Side-chain requirements for an antibody Fv against a Periweissella cysteine desulfurase

A surface that mixes opposite charges with exposed nonpolar groups poses a chemical problem: a binder must cover the nonpolar parts while replacing the water it strips from the charges. The target, a sequence from a Periweissella cysteine desulfurase, presents such a site across helices and adjoining loops. All structures and binding effects described here are computed, and none is measured.

Target sequence: MAFDKQVQLLGDTDTYSVHPSIKKYSLMDTGFIQQNSGAYQLMRQLEPNKAFNASFKLKIVFAQDLSGFKMKTVNALGNTVINIFTHKNSEVLTQQFHFYIQELVDREILVKD

Starting Fv: VH: QVQLQESGPGLVKPSETLSLTCTVSGFSVGKYRNHWVRQAPGKGLEWLGVIGFYGFKFYNTPFTSRLTISVDTSKNQFSLKLSSVTAADTAVYYCARQDNSGIDHWGQGTLVTVSS VL: EIVLTQSPDFQSVTPKEKVTITCRASQSVSFFLHWYQQKPDQSPKLLIKHASTLLSGIPSRFSGSGSGTDFTLTINSLEAEDAATYYCQQDKDIPLTFGQGTKLEIK

The two are predicted to dock like this:
């Protein structure tokens, strides 16, 4: 998938953009891990009462040069995109998503448009 | 009001471990990046390392084998241990806070002398 | 590791005159360059973040400019209280690094 400067999740009404003050240091200390490709990846569980491997996940990947990102909410295996906004458990799922995304906004990684 | 205060022994013998605690108030230690910086007498500022979010730590390269930084959120404190000290480790040690960019609050500093 | 080199190391300056201190980075730090003032026997104090943003309570005679590798701190009309050592510092990458410092004295 191509990296974009602006991303909207399936079913979301909000759009998020790369923060103009984004830097590598901020990604590393908010839990991003650099992959073999050089990209920076964050994985967070969206179902707090489940083990990480059994939970739906938020996945965010930044390009190595931080010019763009990809973001999706996926099933436990990471192979299927989940619409967390229309899911039967959407209240819990969206609450967890907004919790994590707010941290990225506060840490100058993303901007909520 | 944001405050940071260093505490610990001012004199440490060579080969022993230097141990300092930073007590913070006006913010939660777990909500910010917390740094140790030192300054040898008459010298410049030297960054030692950071403890940040989700267990993130990074130590400056010369110190990776000797330095440990830890946090105790229940006491609102973070700490430094520097093992195997020599006279070259004599310095004023500062604890300091960083939000996103720039180190915006500093403790008053504490002199630690390494001497026999 | 990103090395920051300040110039000059030392400067003796007359009150009311303009002072310019430079900081050069060994590789681009974008605008993640910050300036600190340290008076004798005191902790460092953040003056300017992001190359040019003055912190609240810092006198308007202080200004900063630059991006990438070349940065300047300017004091437009030096006051006696500005006698101090000034440091640049980057936090684009870990490890964080400081310049070697510039000591200003009053003639």

Numbering is sequential along each chain and follows no antibody scheme. H: and L: mark the binder's heavy and light chains, and unprefixed residues belong to the target. At the start, CDR-H1 and CDR-H2 gather around D29, CDR-H3 reaches K23, Y25 and R107, and the light chain covers S21, K23 and Y25. Each candidate is made from, and compared with, the best design so far, called the incumbent.

The first candidate combines H:F56H and L:D91Y. H:F56, in CDR-H2, rests against M28 and D29, while L:D91, in CDR-L3, forms a salt bridge and a backbone hydrogen bond with K23. Grafting these mutations onto the incumbent greatly loosens its predicted grip. No reliable pose emerges. Replacing the acidic partner of K23 with a bulky ring is a plausible cause, though the more polar histidine may contribute.

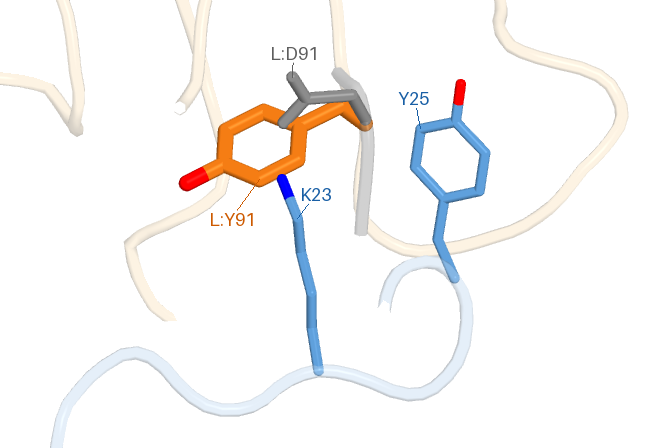
L:D91Y, laid onto the earlier pose, with the old side chain in gray, the new one in orange and target residues K23 and Y25 in blue. In every panel, a dashed line is a polar contact in that particular model; some don't hold up in repeat predictions, and the text doesn't count them.

The next candidate carries H:S101D in CDR-H3 and L:L96F in CDR-L3. The serine hydrogen-bonds to K23, and the leucine lies against Y25. Following these mutations, the target is predicted to be bound better, and the candidate becomes the incumbent. H:D101 forms a salt bridge with K23, although it sits near the like charge of E108. L:F96 keeps the Y25 contact, and the backbone hydrogen bond of L:D91 moves from K23 to Y25. Either charge pairing or aromatic packing could supply the gain.

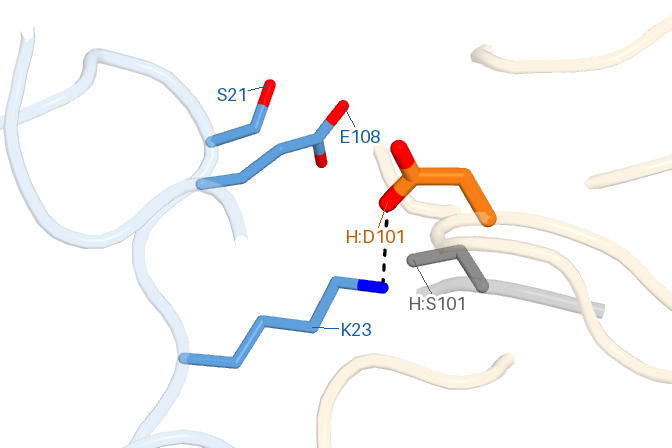
H:S101D with target residues S21, K23 and E108.

H:R33S and H:F53Y alter two neighbors of D29. H:R33, in CDR-H1, pairs with its charge, hydrogen-bonds to S26 and leans on Y25, while H:F53, in CDR-H2, contacts D29 and R107. Against the incumbent, this variant is predicted to bind more weakly. H:S33 hydrogen-bonds to Y25 and D29, and H:Y53 makes a backbone hydrogen bond to D29. However, the packing at both positions disappears, as do the bonds from H:Q98 and L:D91 to Y25, losses that probably outweigh the new contacts.

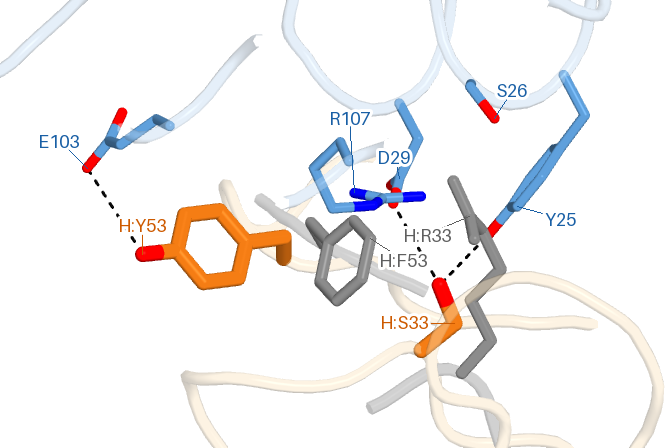
H:R33S and H:F53Y with target residues Y25, S26, D29, E103 and R107.

Consider H:F53M with H:Y54T, both in CDR-H2. H:F53 lies against D29 and R107, and in the incumbent H:Y54 touches and hydrogen-bonds to E103. The pair severely hurts predicted binding. The complex cannot be placed with confidence, but losing adjacent rings may deprive the loop of a broad, rigid contact surface.

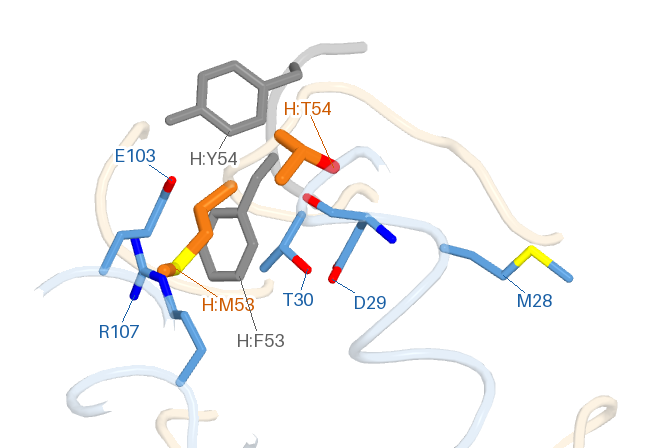
H:F53M and H:Y54T, laid onto the earlier pose, with target residues M28, D29, T30, E103 and R107.

H:F56Y and L:F32Y each add a hydroxyl to a ring. H:F56 covers M28 and D29, and L:F32, in CDR-L1, covers S21 and K23. Adding these mutations to the incumbent loosens its modelled grip. Both tyrosines retain those contacts, L:Y32 hydrogen-bonds to the S21 backbone, and H:F53 reaches T30. The contacts do not explain the decline, although partly burying a hydroxyl can carry a desolvation cost.

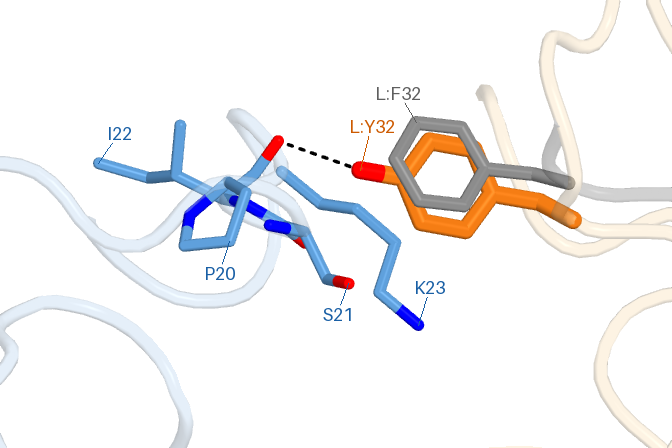
L:F32Y with target residues P20, S21, I22 and K23.

Another candidate joins H:R33L to L:D93G. The arginine engages Y25, S26 and D29, whereas L:D93, in CDR-L3, has no persistent target contact. After these mutations, the target is expected to be bound far worse, and no dependable pose is found. Leucine cannot reproduce the arginine's polar interactions, and glycine may make CDR-L3 more flexible, so either could be responsible.

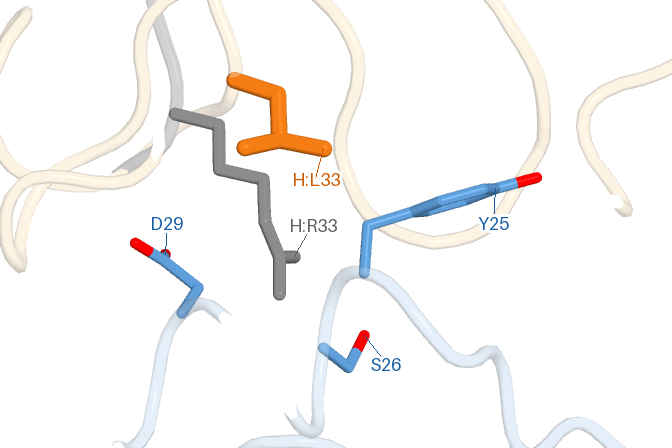
H:R33L with target residues Y25, S26 and D29.

H:R33Y replaces the same arginine, the charge partner of D29, while H:D101S returns the aspartate paired with K23 to serine. Compared with the incumbent, the variant is predicted to bind more tightly, and both mutations are carried forward. H:Y33 lies against Y25 and D29, and H:S101 only grazes K23, which also loses its salt bridge with L:D91. H:F53 and H:Y54 gain backbone hydrogen bonds to D29, and H:Y54 takes over from H:F53 in packing against it. A better fit around D29, or relief of repulsion near E108, may compensate for the lost charge pairs.

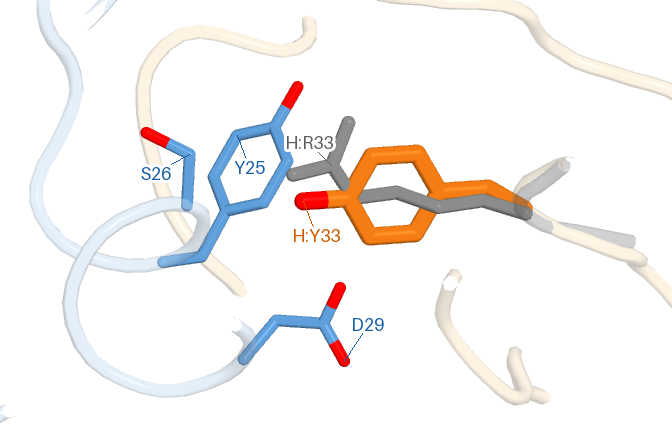
H:R33Y with target residues Y25, S26 and D29.

Next come H:Y33R and H:G52S. The tyrosine contacts Y25 and D29, and H:G52, in CDR-H2, just brushes D29. Together the mutations greatly impair computed binding and leave the pose uncertain. Arginine is compatible with a defined pose in earlier incumbents, so the added side chain at H:52 may contribute, perhaps by crowding the space around D29.

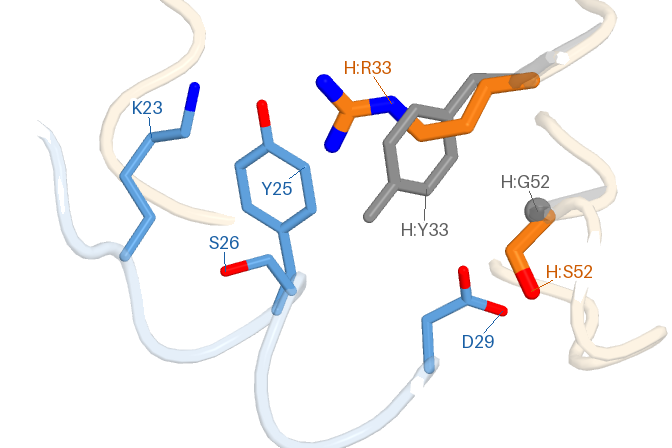
H:Y33R and H:G52S, laid onto the earlier pose, with target residues K23, Y25, S26 and D29.

H:G52S is then paired with H:F56W. The glycine lies at the edge of D29, while H:F56 covers M28 and D29 and makes a backbone hydrogen bond to the latter. Grafting this pair onto the incumbent weakens its predicted hold. H:S52 hydrogen-bonds to D29, but H:W56 keeps only the D29 packing. H:Y33 gains contact with R107 and L:D91 regains its K23 salt bridge, while H:D99 loses its bridge to R107. This rearrangement appears to cost more than it returns.

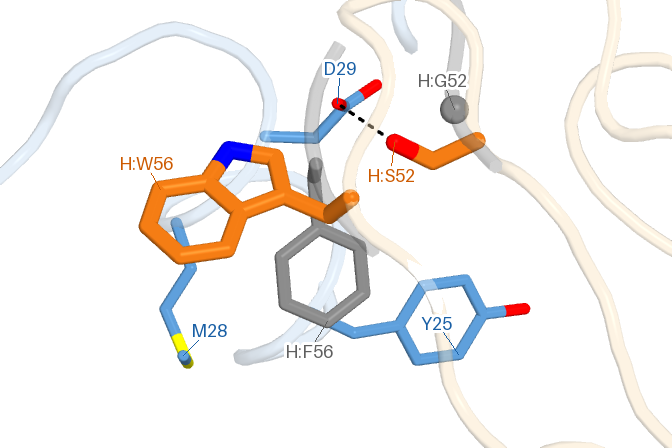
H:G52S and H:F56W with target residues Y25, M28 and D29.

H:Y33V and L:D91A shorten two side chains near Y25. The tyrosine rests on Y25 and D29, and the aspartate has a backbone hydrogen bond with Y25. Following these mutations, predicted binding is far poorer than the incumbent's. No trustworthy pose is available, but the smaller residues may leave Y25 inadequately enclosed.

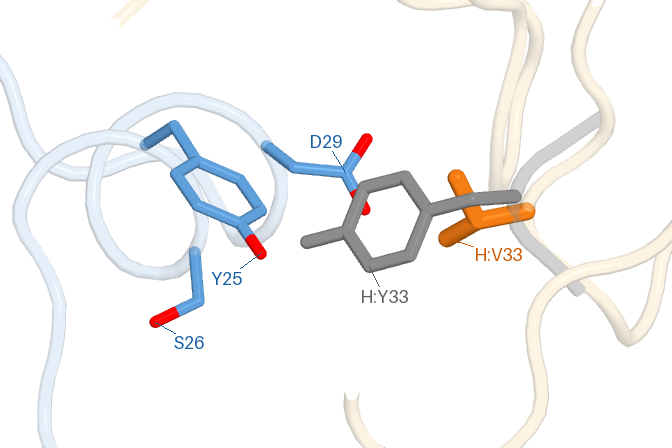
H:Y33V, laid onto the earlier pose, with target residues Y25, S26 and D29.

H:D99K and H:N100Y both lie in CDR-H3. H:D99 forms a salt bridge with R107. H:N100 hydrogen-bonds to R107 and the D106 backbone, makes a backbone hydrogen bond with K23, and sits against R107 and E108. Relative to the incumbent, the variant is computed to bind much more weakly. H:K99 finds no stable partner, and H:Y100 retains only the E108 contact. H:Y33 gains bonds to S26 and R107, while H:F56 loses its bond to D29. Charge reversal beside R107 and removal of the amide probably dismantle a cooperative polar network.

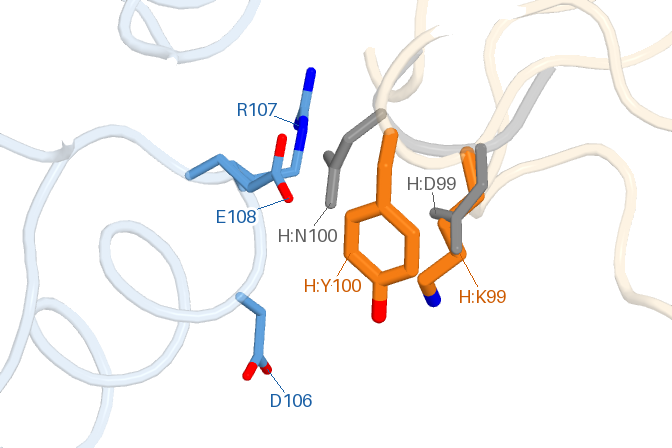
H:D99K and H:N100Y with target residues D106, R107 and E108.

Consider now H:F56W with H:F58S. H:F56 contacts M28 and D29, while H:F58, also in CDR-H2, has no lasting contact with the target. The pair helps predicted binding, and this candidate becomes the incumbent. H:W56 spans Y25, M28 and D29 and keeps the backbone bond to D29, while L:D91 adds packing and further hydrogen bonding to Y25. The larger indole plausibly covers this patch more fully. Because the same tryptophan fares worse alongside H:G52S, any benefit seems to depend on keeping H:G52, introducing H:S58, or both.

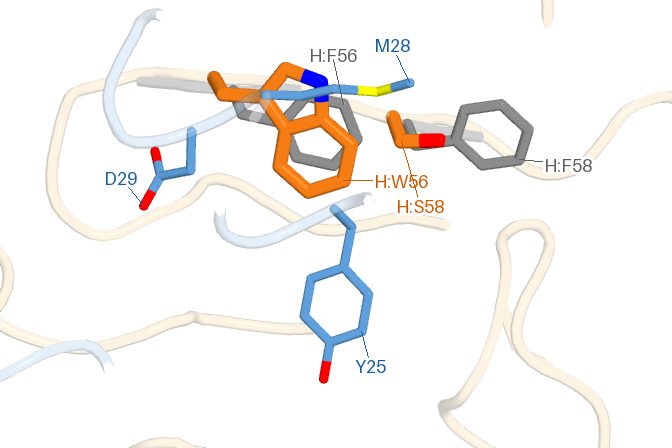
H:F56W and H:F58S with target residues Y25, M28 and D29.

H:Y33F removes the hydroxyl from the ring contacting Y25 and D29, and L:D91V replaces the aspartate that now touches and hydrogen-bonds to Y25. Introducing both into the incumbent sharply loosens its predicted grip, and the pose is unresolved. Both sites lose polar groups, which may matter, but the value of the hydroxyl cannot be separated from that of the aspartate.

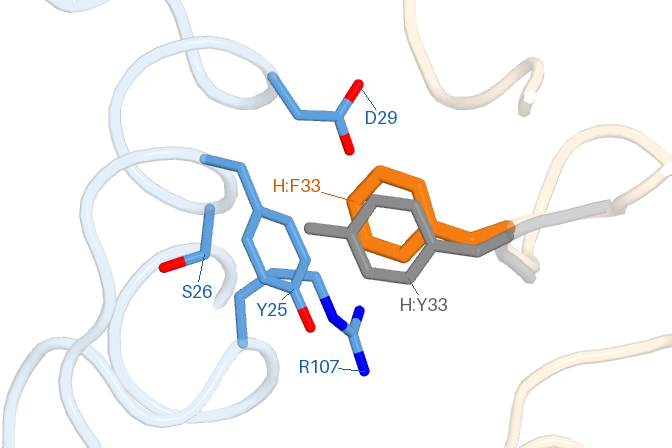
H:Y33F, laid onto the earlier pose, with target residues Y25, S26, D29 and R107.

H:W56Y and H:N100H change the ring over Y25, M28 and D29 and the amide bonded to D106 and R107. With these mutations, the target is expected to be bound much less well. H:Y56 preserves the tryptophan's contacts, whereas H:H100 keeps only the K23 backbone bond and E108 packing. The H:D99 salt bridge also disappears, and L:D91 loses part of its contact with Y25 as L:I94 gains some. Disruption around R107 is the likelier cause, although neither mutation is tested alone.

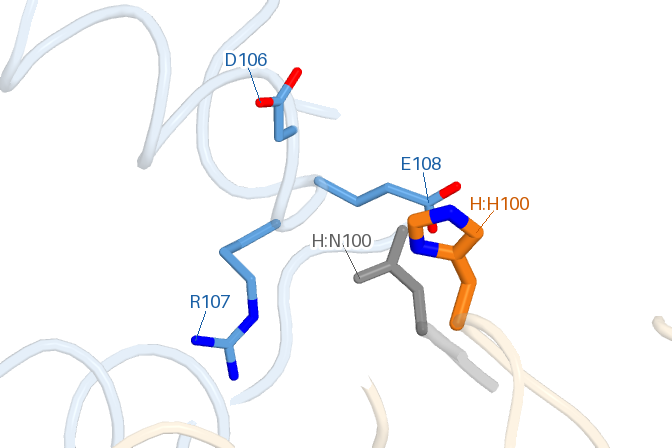
H:N100H with target residues D106, R107 and E108.

H:F53L and H:N100D modify two neighbors of R107. The phenylalanine rests on it and has a backbone bond to D29, while the asparagine links it with D106. Set against the incumbent, this variant is predicted to bind far more weakly. H:L53 keeps its contacts, but H:D100 loses D106 and R107 and places negative charge near E108. H:D99 and H:Y54 also lose their R107 contacts. Aspartate resembles asparagine in shape but lacks its side-chain hydrogen-bond donor, which, together with repulsion, may explain the loss.

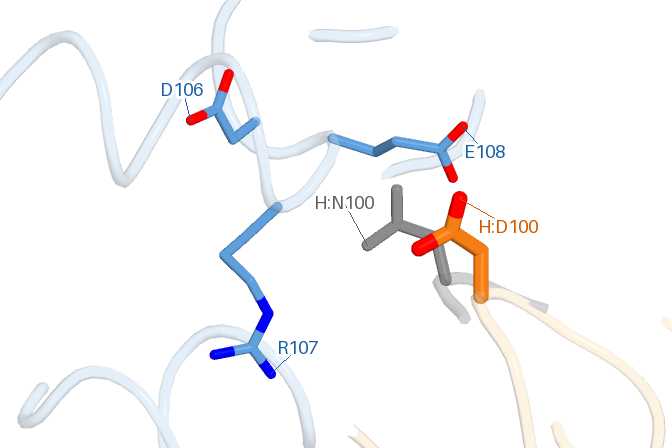
H:N100D with target residues D106, R107 and E108.

A further candidate combines H:G52S with L:I94L in CDR-L3. The original residues make only glancing contact, with D29 and Y25 respectively. The combination strongly hurts modelled binding. L:L94 remains peripheral and H:S52 again hydrogen-bonds to D29, but H:F53 and H:W56 lose their backbone bonds to that residue. Serine may disturb the close approach of CDR-H2, though an effect of the leucine is not excluded.

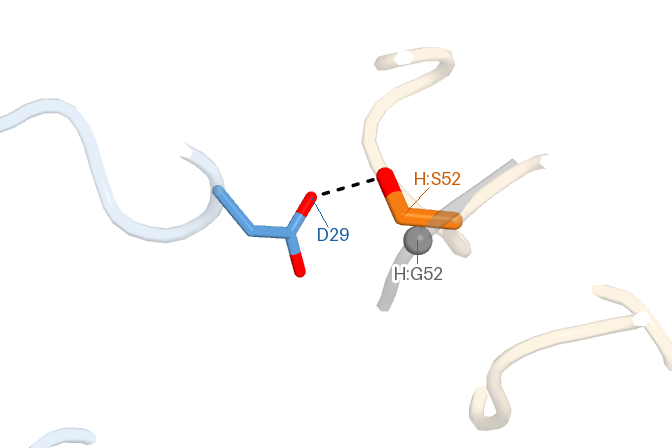
H:G52S with target residue D29.

H:G52N and H:F53E replace the glycine that skirts D29 and the phenylalanine that contacts D29 and R107. Grafting them onto the incumbent greatly weakens its predicted hold. H:N52 hydrogen-bonds to D29, H:E53 makes no consistent contact, and H:Y54 loses its backbone bond to D29 and its packing against T30 and E103. Added bulk and a negative charge near D29 probably displace the loop.

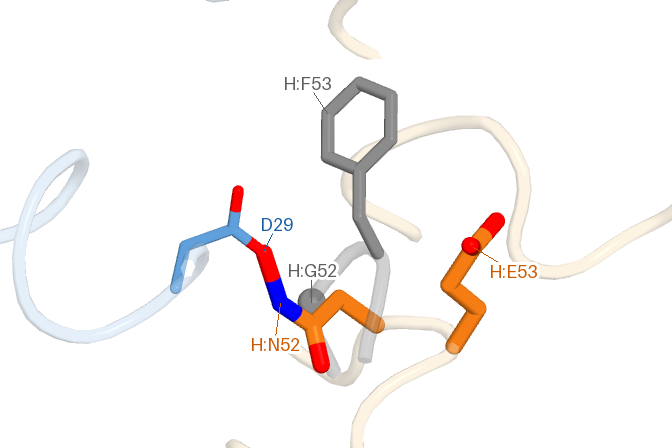
H:G52N and H:F53E with target residue D29, the old binder laid onto the new pose.

The best design overall is the candidate that introduces H:F56W and H:F58S, which also inherits H:R33Y and L:L96F. It is predicted to bind far better than the start, and its interface is modelled with confidence.

Final Fv: VH: QVQLQESGPGLVKPSETLSLTCTVSGFSVGKYYNHWVRQAPGKGLEWLGVIGFYGWKSYNTPFTSRLTISVDTSKNQFSLKLSSVTAADTAVYYCARQDNSGIDHWGQGTLVTVSS VL: EIVLTQSPDFQSVTPKEKVTITCRASQSVSFFLHWYQQKPDQSPKLLIKHASTLLSGIPSRFSGSGSGTDFTLTINSLEAEDAATYYCQQDKDIPFTFGQGTKLEIK

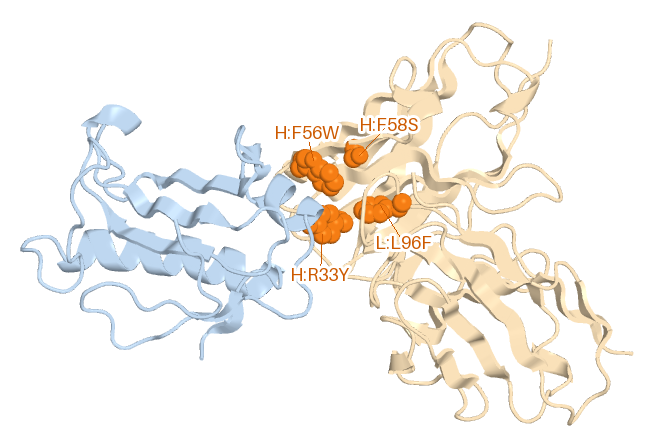
The whole final complex, with the target in pale blue, the binder in pale orange and side chains that differ from the start as orange spheres.

The predictions favor aromatic coverage of Y25, M28 and D29, supplied by tyrosine at H:33, tryptophan at H:56 and phenylalanine at L:96, although each enters alongside another mutation. L:D91 and H:Q98 add hydrogen bonds to Y25. D29 appears to need no salt bridge when H:F53, H:Y54 and H:W56 hold it through backbone hydrogen bonds, with glycine at H:52 leaving room. Around D106 and R107, the preferred partners are an acid at H:99 and a neutral amide at H:100, while L:F31 and L:F32 cover the loop bearing S21 and K23.

The predictions disfavor candidates with a side chain added at H:52, small or aliphatic residues at H:33, replacement of the rings at H:53 and H:54, lysine at H:99, or substitution of H:N100 or L:D91. These cautions all rest on paired mutations. Across the series, a new hydrogen bond is a poor guide to predicted binding when it comes at the expense of the surrounding packing and polar contacts.